# An antibody Fv against a GntR-type helix-turn-helix domain

The target was an HTH gntR-type domain-containing protein from an Acidobacteriota bacterium: MTVEIRTNGGCTTMYEPLLARIRSEFVEMPGLHLTLPQAQRLWGLDERTCREILTALVDMRFLARRRNGSFARAPAGG

The starting binder was an antibody Fv: VH: QVQLQQSGADLVRPGASVKLSCTASGFFFKYRAIHWVKQRPEQGLEWIGRILAYDGDAKYAPKFQDKATLTADTSSNTAYLQLSSLTSEDTAVYYCGRGTSMDSWGQGTTLTVSS VL: DIVMTQSQKLMSTSVGDRVSITCKASQIVDDMLAWYQQKPGQSPKPLIYLASPRHTGVPDRFTGSGSGTDFTLTINNVQSDDLADYFCLQTENDLDTFGAGTKLELK

A model of the two together, with the target as the first chain:
């Protein structure tokens, strides 16, 4: 699935549904871990869009970034 | 290009309140955390807290729980640090930073509390 | 609160030396540890995130290591430009805490 997002300076029309979808995929697959390129391929997203969503989920403490640059569910109790 | 632009230096009297600003550009402010850090003259860095702009969720270090209030305005891409009941201990440079890793920092705002 | 201890407040060195700055957490923080450099009158500059990866533009003579509670920032081949204060920050528990800092200066 390919979703077009306007990420330039505050255009977020498609951003919130995409963030919710990606969050739910990590909920459904708790052991999922993806590098940025793997996430781009999995969801058909450009690099900027994918990075912005994944780092937003890290800021919300839902995901954690591993040393190798991959993203996975954050440990409980953080 | 990511930027955090902070409000200018301020001189205030003890007992007053002040509201410092941090305006973001070059990224989606709404979904990022903004962190605030205090640095007293010739001292180290103290973490004050962080805010998520999209829902206003704020977290504070215990020392600042009754001193600081964090807010954000997504329409202006601006985070705010309000400090209340100012004393000389509040004289410091205040920084804002982006995200859990604080990968981008504002230039700092100098606050002087003086009678 | 998680207390971050930088046991050396001041380290004296010479250009070309290798120095190691330590940071110890009062409890396990896994790899949720960052390092910052600060020069007088400037904002802190990010160096290392997640204990070891370098931030963009950071020279490879800066190396982060450690996990759990014991962390080290190593500066190989110290340059005069590296004379600054260095702070660690833990972000494991959404109540971030800094170390007190280590000043690096010339002998």
């Amino acid at each position: 699935m390919t979703v077009e997002i306007r990420t330039n300076g505050g255009c977020t029309t498609m951003y919130e549904p995409l963030l919710a979808r990606i969050r739910s995929e990590f909920v459904e697959m708790p052991g999922l871990h993806l590098t940025l390129p793997q996430a781009q391929r999995l969801w058909g997203l450009d690099e900027r869009t994918c990075r912005e969503i994944l780092t937003a989920l890290v800021d919300m403490r839902f995901l954690a970034r591993r040393r190798n640059g991959s993203f996975a569910r954050a440990p409980a109790g953080g | 290009q990511v930027q955090l632009q902070q409000s200018g230096a301020d001189l205030v009297r003890p007992g007053a309140s002040v509201k410092l600003s941090c305006t973001a550009s070059g990224f989606f402010f709404k979904y990022r955390a903004i962190h605030w850090v205090k640095q007293r003259p010739e001292q180290g860095l103290e973490w004050i807290g962080r805010i998520l702009a999209y829902d206003g969720d704020a977290k504070y270090a215990p020392k600042f729980q009754d001193k600081a209030t964090l807010t954000a305005d997504t329409s202006s891409n601006t985070a705010y640090l309000q400090l209340s009941s100012l004393t000389s201990e509040d004289t410091a440079v205040y920084y804002c930073g982006r995200g859990t890793s604080m990968d981008s920092w504002g230039q700092g705002t100098t606050l002087t509390v003086s009678s | 609160d998680i207390v971050m201890t930088q046991s050396q407040k001041l380290m004296s060195t010479s250009v070309g030396d290798r120095v190691s700055i330590t940071c110890k957490a009062s409890q396990i923080v896994d790899d949720m540890l960052a390092w910052y450099q600060q020069k007088p009158g400037q904002s802190p500059k990010p160096l290392i995130y997640l204990a070891s990866p370098r931030h963009t533009g950071v020279p490879d003579r800066f190396t982060g290591s450690g996990s759990g509670t014991d962390f080290t920032l190593t500066i190989n081949n110290v340059q005069s430009d590296d004379l600054a204060d260095y702070f660690c920050l833990q972000t494991e528990n959404d109540l971030d805490t800094f170390g007190a800092g280590t000043k690096l200066e010339l002998k």

The site combined a helical surface (Tyr15, Glu16, Leu19 and the stretch from Glu52 to Met60) with a basic loop and strand bearing Arg61, Arg65, Arg66 and Arg67. Target residues carry no prefix, while H: and L: mark the binder's heavy and light chains, each numbered sequentially rather than by an antibody scheme. Every structure and outcome here was computed, and none was measured.

In the starting model, CDR-H1 lay along the helices, with salt bridges from H:Lys30 to Glu16 and from H:Arg32 to Asp59. CDR-H2 covered Met60, and the light chain faced the arginines.

## CDR-H1 beside Asp59

The first trial, H:A33R, was predicted to be damaging. H:Ala33 had packed against Asp59 and hydrogen-bonded to it through its own backbone. Arginine kept these contacts and added a hydrogen bond to the Asp59 backbone, while H:Arg32 and H:Arg98 gained salt bridges to Glu52. However, both the new arginine and H:Arg50 now lay close to Arg61, and repulsion may have outweighed the gains. The replacement was dropped.

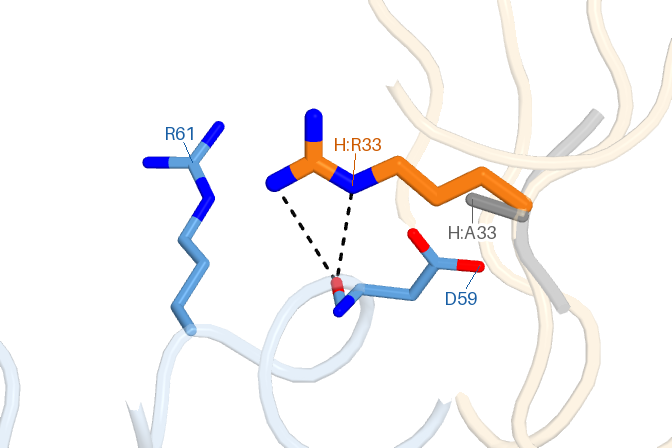
H:A33R beside Asp59 and Arg61, with the old side chain in gray, the new one in orange and target residues in blue. The close-ups each come from a single predicted structure, whose polar contacts are dashed; the text follows the consensus of the predictions, so the two can differ.

## The light chain and CDR-H2

L:P53N + L:E92Y scored about level with the starting design and was not kept. L:Pro53 had only grazed Arg67, and asparagine made no lasting contact. Position 92 brushed Arg61 whether it held glutamate or tyrosine. L:Asp31 came to rest against Arg67, but the replaced side chains seemed too peripheral to matter much.

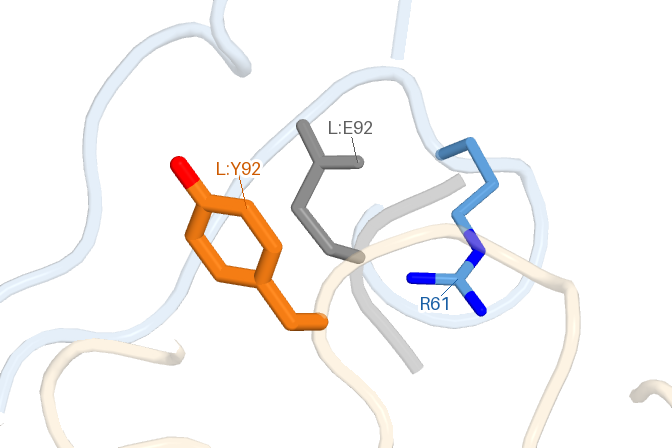
L:E92Y with the target's Arg61.

The calculation was also indifferent to L:T91Y, so the starting design stayed. Threonine and tyrosine made the same hydrogen bond to Arg61 through the binder's backbone. Such a bond can survive a change of side chain, which probably explains the tolerance.

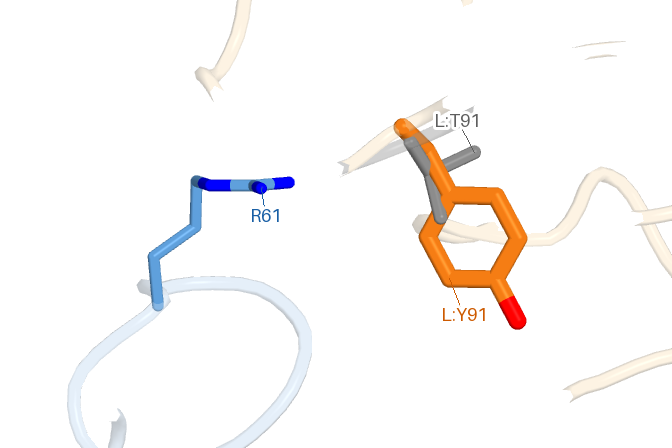
L:T91Y shown with Arg61.

H:L52I + L:D94N was strongly disfavored by the calculation and discarded. H:Leu52 in CDR-H2 had packed against Met60, whereas isoleucine, which branches closer to the backbone, only skimmed Asp59 and Met60. In CDR-L3, L:Asp94 had packed and formed a salt bridge with Arg61, and neutral asparagine offered just a hydrogen bond. Either poorer packing or the lost charge could have been responsible.

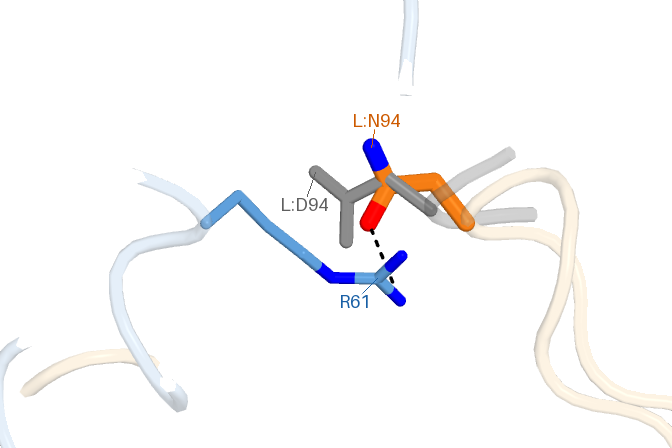
L:D94N next to Arg61.

## CDR-H3 and the basic strand

H:S101D was predicted to bind more tightly and became the best design so far. Serine had made no persistent contact with the target, but aspartate formed a salt bridge with Arg65. H:Tyr54 lost its packing on Met60, yet the balance was favorable, plausibly because an idle position now supplied a negative charge to a positive surface.

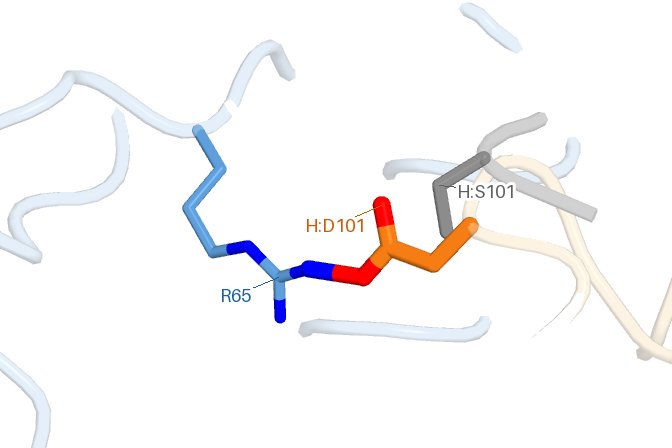
H:S101D with the target's Arg65.

Against this new reference, H:T100V + L:D94T was predicted to be tolerated, without a gain that would carry it forward. Valine, lacking threonine's hydroxyl, lost the side-chain hydrogen bond to Asp59 but kept the backbone one. L:Asp94 had been packing on Arg61 without a salt bridge in this model, and threonine only brushed Arg61 and Gly78. L:Asp31 gained packing on Arg67. Aspartate at light position 94 therefore appeared dispensable in this setting.

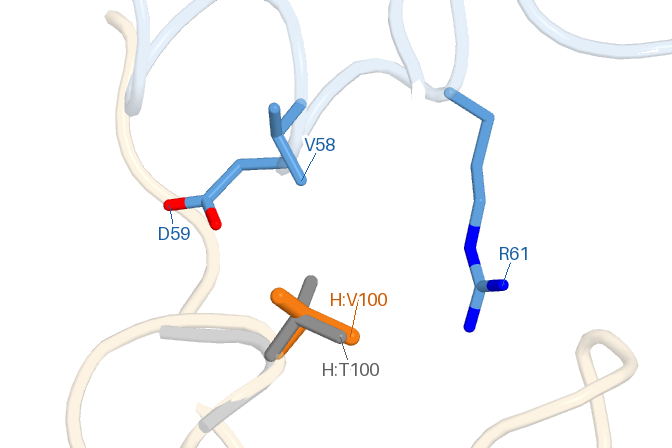
H:T100V among Val58, Asp59 and Arg61.

L:P53K made little difference to the prediction and was set aside. Lysine gave up proline's faint contact with Arg67, and L:Gly66 lost its backbone hydrogen bond to that residue, while H:Arg32 gained a salt bridge to Glu52. Like the earlier asparagine, lysine did not engage the target steadily, which may be why its positive charge carried no evident cost.

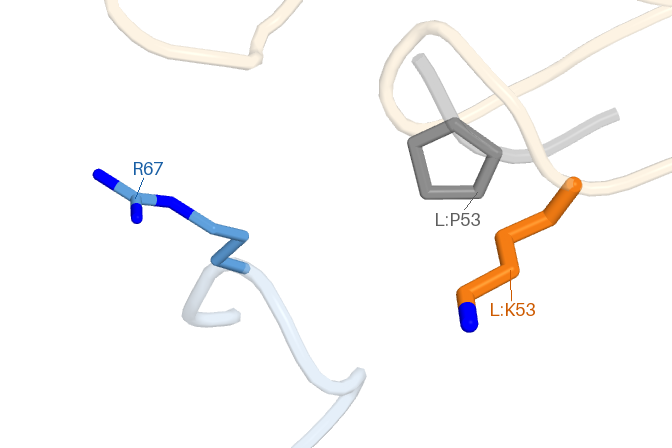
L:P53K near Arg67.

## The heavy chain around Asp59

H:R32H + H:A33Y scored below the best design so far and was rejected. H:Arg32 had packed on Ala56 and Asp59 and formed a salt bridge with the latter. The shorter, mostly neutral histidine instead hydrogen-bonded to Glu52 and packed on Glu52, Thr55 and Ala56. Tyrosine at 33 lay against Asp59 and Arg61, exchanging alanine's backbone hydrogen bond for one to the backbone of Asp59. H:Phe28 also gained a backbone bond to Glu52. The new contacts apparently did not repay the loss of the original grip on Asp59, though neither replacement was isolated.

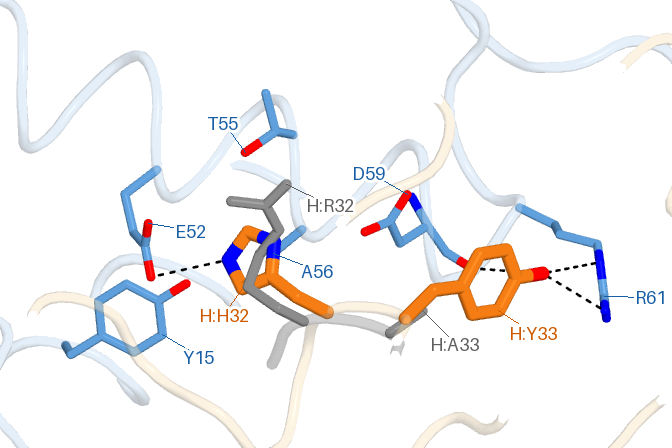
H:R32H + H:A33Y with Tyr15, Glu52, Thr55, Ala56, Asp59 and Arg61.

For H:A33R + H:T100Y, the calculation showed no clear preference, and the best design so far stood. Arginine again added a bond to the Asp59 backbone and approached Arg61. Tyrosine at 100 lost threonine's side-chain bond to Asp59, kept the backbone bond and packed on Val58 and Arg65. H:Tyr54 regained Met60, while H:Asp101 lost its salt bridge. Since H:A33R alone had been damaging in the starting design, the added packing may have offset its cost.

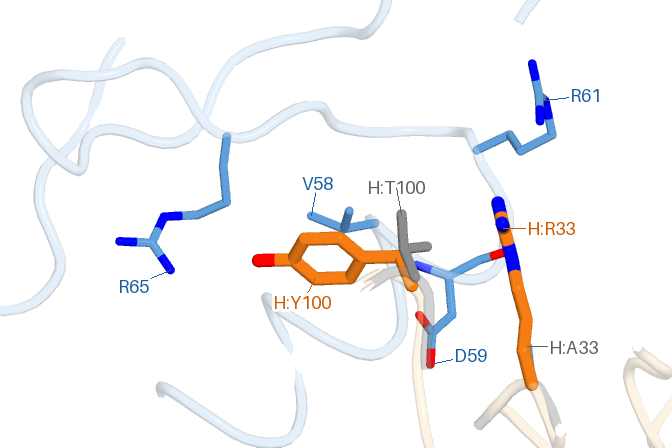
H:A33R + H:T100Y with Val58, Asp59, Arg61 and Arg65.

## The helical face around Tyr15

H:Y31L + L:T91Y was predicted to be advantageous, and both replacements were carried forward. H:Tyr31 had touched Tyr15, Glu16, Leu19 and Met60, with a hydrogen bond to Glu16. The smaller leucine packed on Tyr15, Glu52 and Ala56. H:Tyr54 now lay against Glu16 and Met60, and H:Thr100 against Asp59, although H:Arg32 left Ala56. L:Tyr91 made a backbone hydrogen bond to Arg61, which threonine had scarcely reached in the preceding model.

Because L:T91Y alone had been neutral earlier, leucine was the likelier contributor, perhaps by fitting between the helices and leaving room for H:Tyr54. The backgrounds differed, however, so this remained an inference.

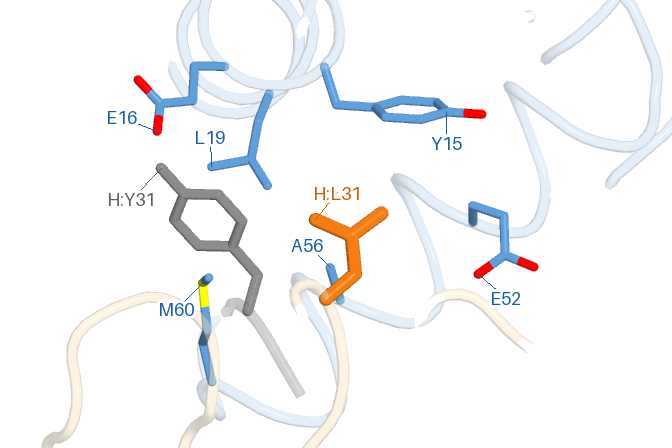
H:Y31L with Tyr15, Glu16, Leu19, Glu52, Ala56 and Met60.

H:F28L + H:R32G scored far below that design and was abandoned. H:Phe28 had packed on Tyr15 and Glu52, whereas leucine touched Ile5. Glycine at 32 lost arginine's packing on Thr55 and its salt bridge, leaving only a glancing contact with Asp59. H:Tyr54 also withdrew from Glu16, and H:Thr100 stopped packing on Asp59. Removing a charged anchor, together with glycine's flexibility, could have loosened the whole loop.

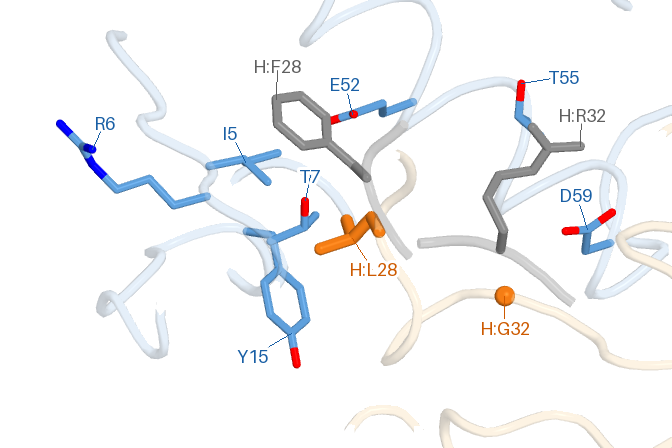
H:F28L + H:R32G with target residues including Ile5, Tyr15, Glu52, Thr55 and Asp59.

H:Y54I + L:L95V was predicted to be tolerated but was not adopted. Isoleucine kept tyrosine's contact with Met60 and exchanged Glu16 for Tyr15, suggesting that hydrophobic packing here did not require a ring. Light position 95 had no regular target contact with either side chain. Elsewhere, H:Lys30 engaged Tyr15 and L:Asn93 made a backbone bond to Arg61, while L:Asp94 lost its packing there.

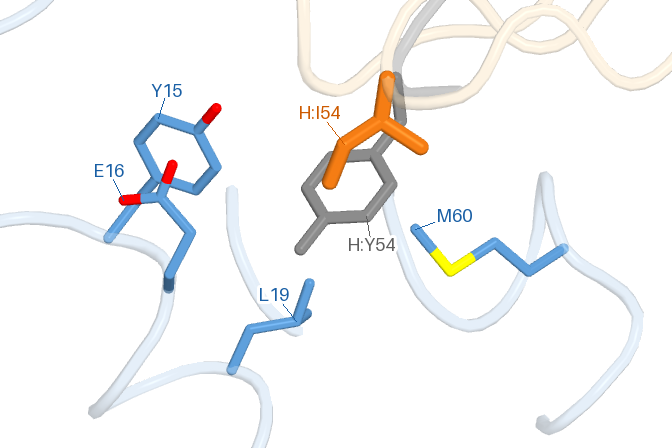
H:Y54I with Tyr15, Glu16, Leu19 and Met60.

## CDR-H1 between Tyr15 and Asp59

The calculation favored H:F28N + H:A33S, which became the best design so far. Asparagine only grazed Tyr15 and Glu52, where phenylalanine had packed. Serine preserved alanine's packing and backbone hydrogen bond with Asp59 and added a side-chain hydrogen bond, while H:Thr100 lost its packing and backbone bond there. A small hydroxyl donor suits a nearby carboxylate and offered a plausible explanation, but the trial did not separate the two replacements.

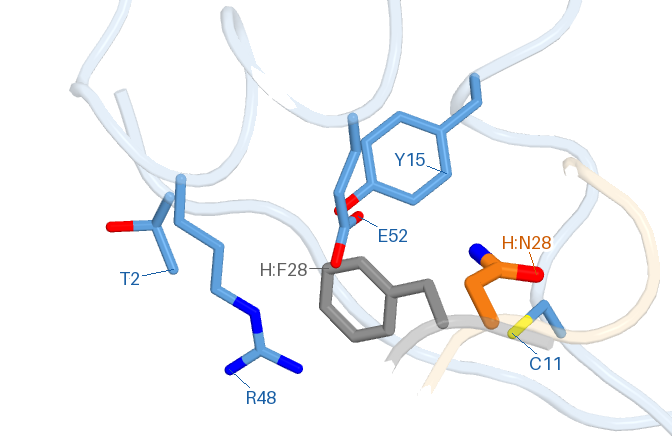
H:F28N with target residues including Cys11, Tyr15, Arg48 and Glu52.

H:L31K + H:R32F was predicted to be severely damaging and was dropped. H:Leu31 had packed on Tyr15 and Ala56, and H:Arg32 had packed on Thr55 and Asp59 while maintaining its salt bridge. The variant could not be placed reliably on the target, so its contacts were unknown. Chemically, it put a charge at a largely nonpolar contact and removed the positive partner of Asp59.

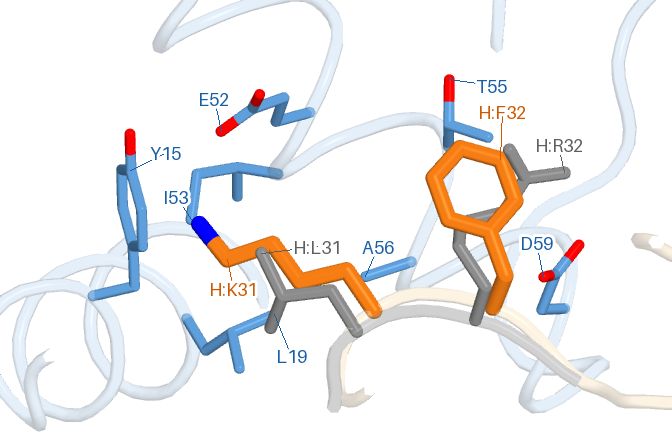
H:L31K + H:R32F laid onto the earlier design's pose, with target residues including Tyr15, Thr55, Ala56 and Asp59.

H:R32Y + L:Y91M likewise scored far below the best design so far and was not retained. Again, no trustworthy binding arrangement emerged. L:Tyr91 had bonded to Arg61 through its backbone, which methionine could in principle also do, whereas tyrosine could not reproduce the salt bridge of H:Arg32. Suspicion thus fell mainly on heavy position 32.

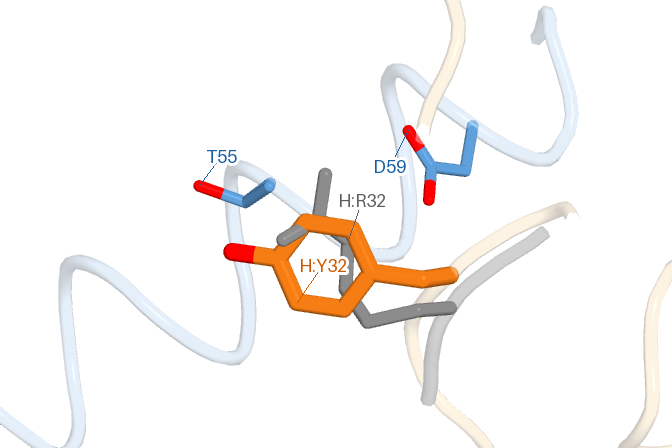
H:R32Y laid onto the earlier design's pose beside Thr55 and Asp59.

## What the target asked of a binder

The best design overall carried H:F28N + H:Y31L + H:A33S + H:S101D + L:T91Y. It scored far above the start, with a confidently modelled interface.

Its sequence was: VH: QVQLQQSGADLVRPGASVKLSCTASGFNFKLRSIHWVKQRPEQGLEWIGRILAYDGDAKYAPKFQDKATLTADTSSNTAYLQLSSLTSEDTAVYYCGRGTDMDSWGQGTTLTVSS VL: DIVMTQSQKLMSTSVGDRVSITCKASQIVDDMLAWYQQKPGQSPKPLIYLASPRHTGVPDRFTGSGSGTDFTLTINNVQSDDLADYFCLQYENDLDTFGAGTKLELK

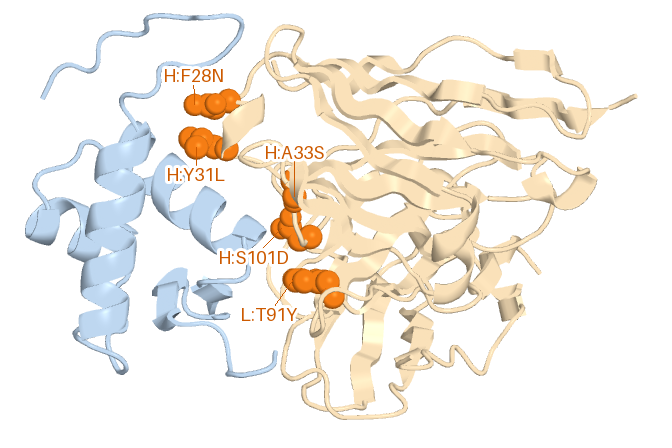
The whole final complex, with the target in pale blue, the binder in pale orange and side chains that differ from the start as orange spheres.

The predictions favored a firm hold on Asp59, with a long positive side chain at H:Arg32 and a small hydrogen-bond donor at H:Ser33. Beside them, H:Leu31 supplied nonpolar packing on Tyr15 and Ala56, H:Leu52 and H:Tyr54 covered Met60, and H:Lys30 paired with Glu16.

On the basic side, the predictions favored acidic partners. H:Asp101, facing Arg65, was the only improvement shown by a single replacement. In the final model, L:Asp31 also paired with Arg67, and L:Asp94 and L:Asp96 with Arg61. Heavy positions 54 and 100 and light positions 53, 92 and 95 appeared more permissive.

Above all, the calculations argued against replacing H:Arg32: every variant lacking it fared worse, although each carried a second change. They also advised caution with the combination H:L52I + L:D94N, and with bulky or positive side chains at heavy position 33, close to the target's Arg61.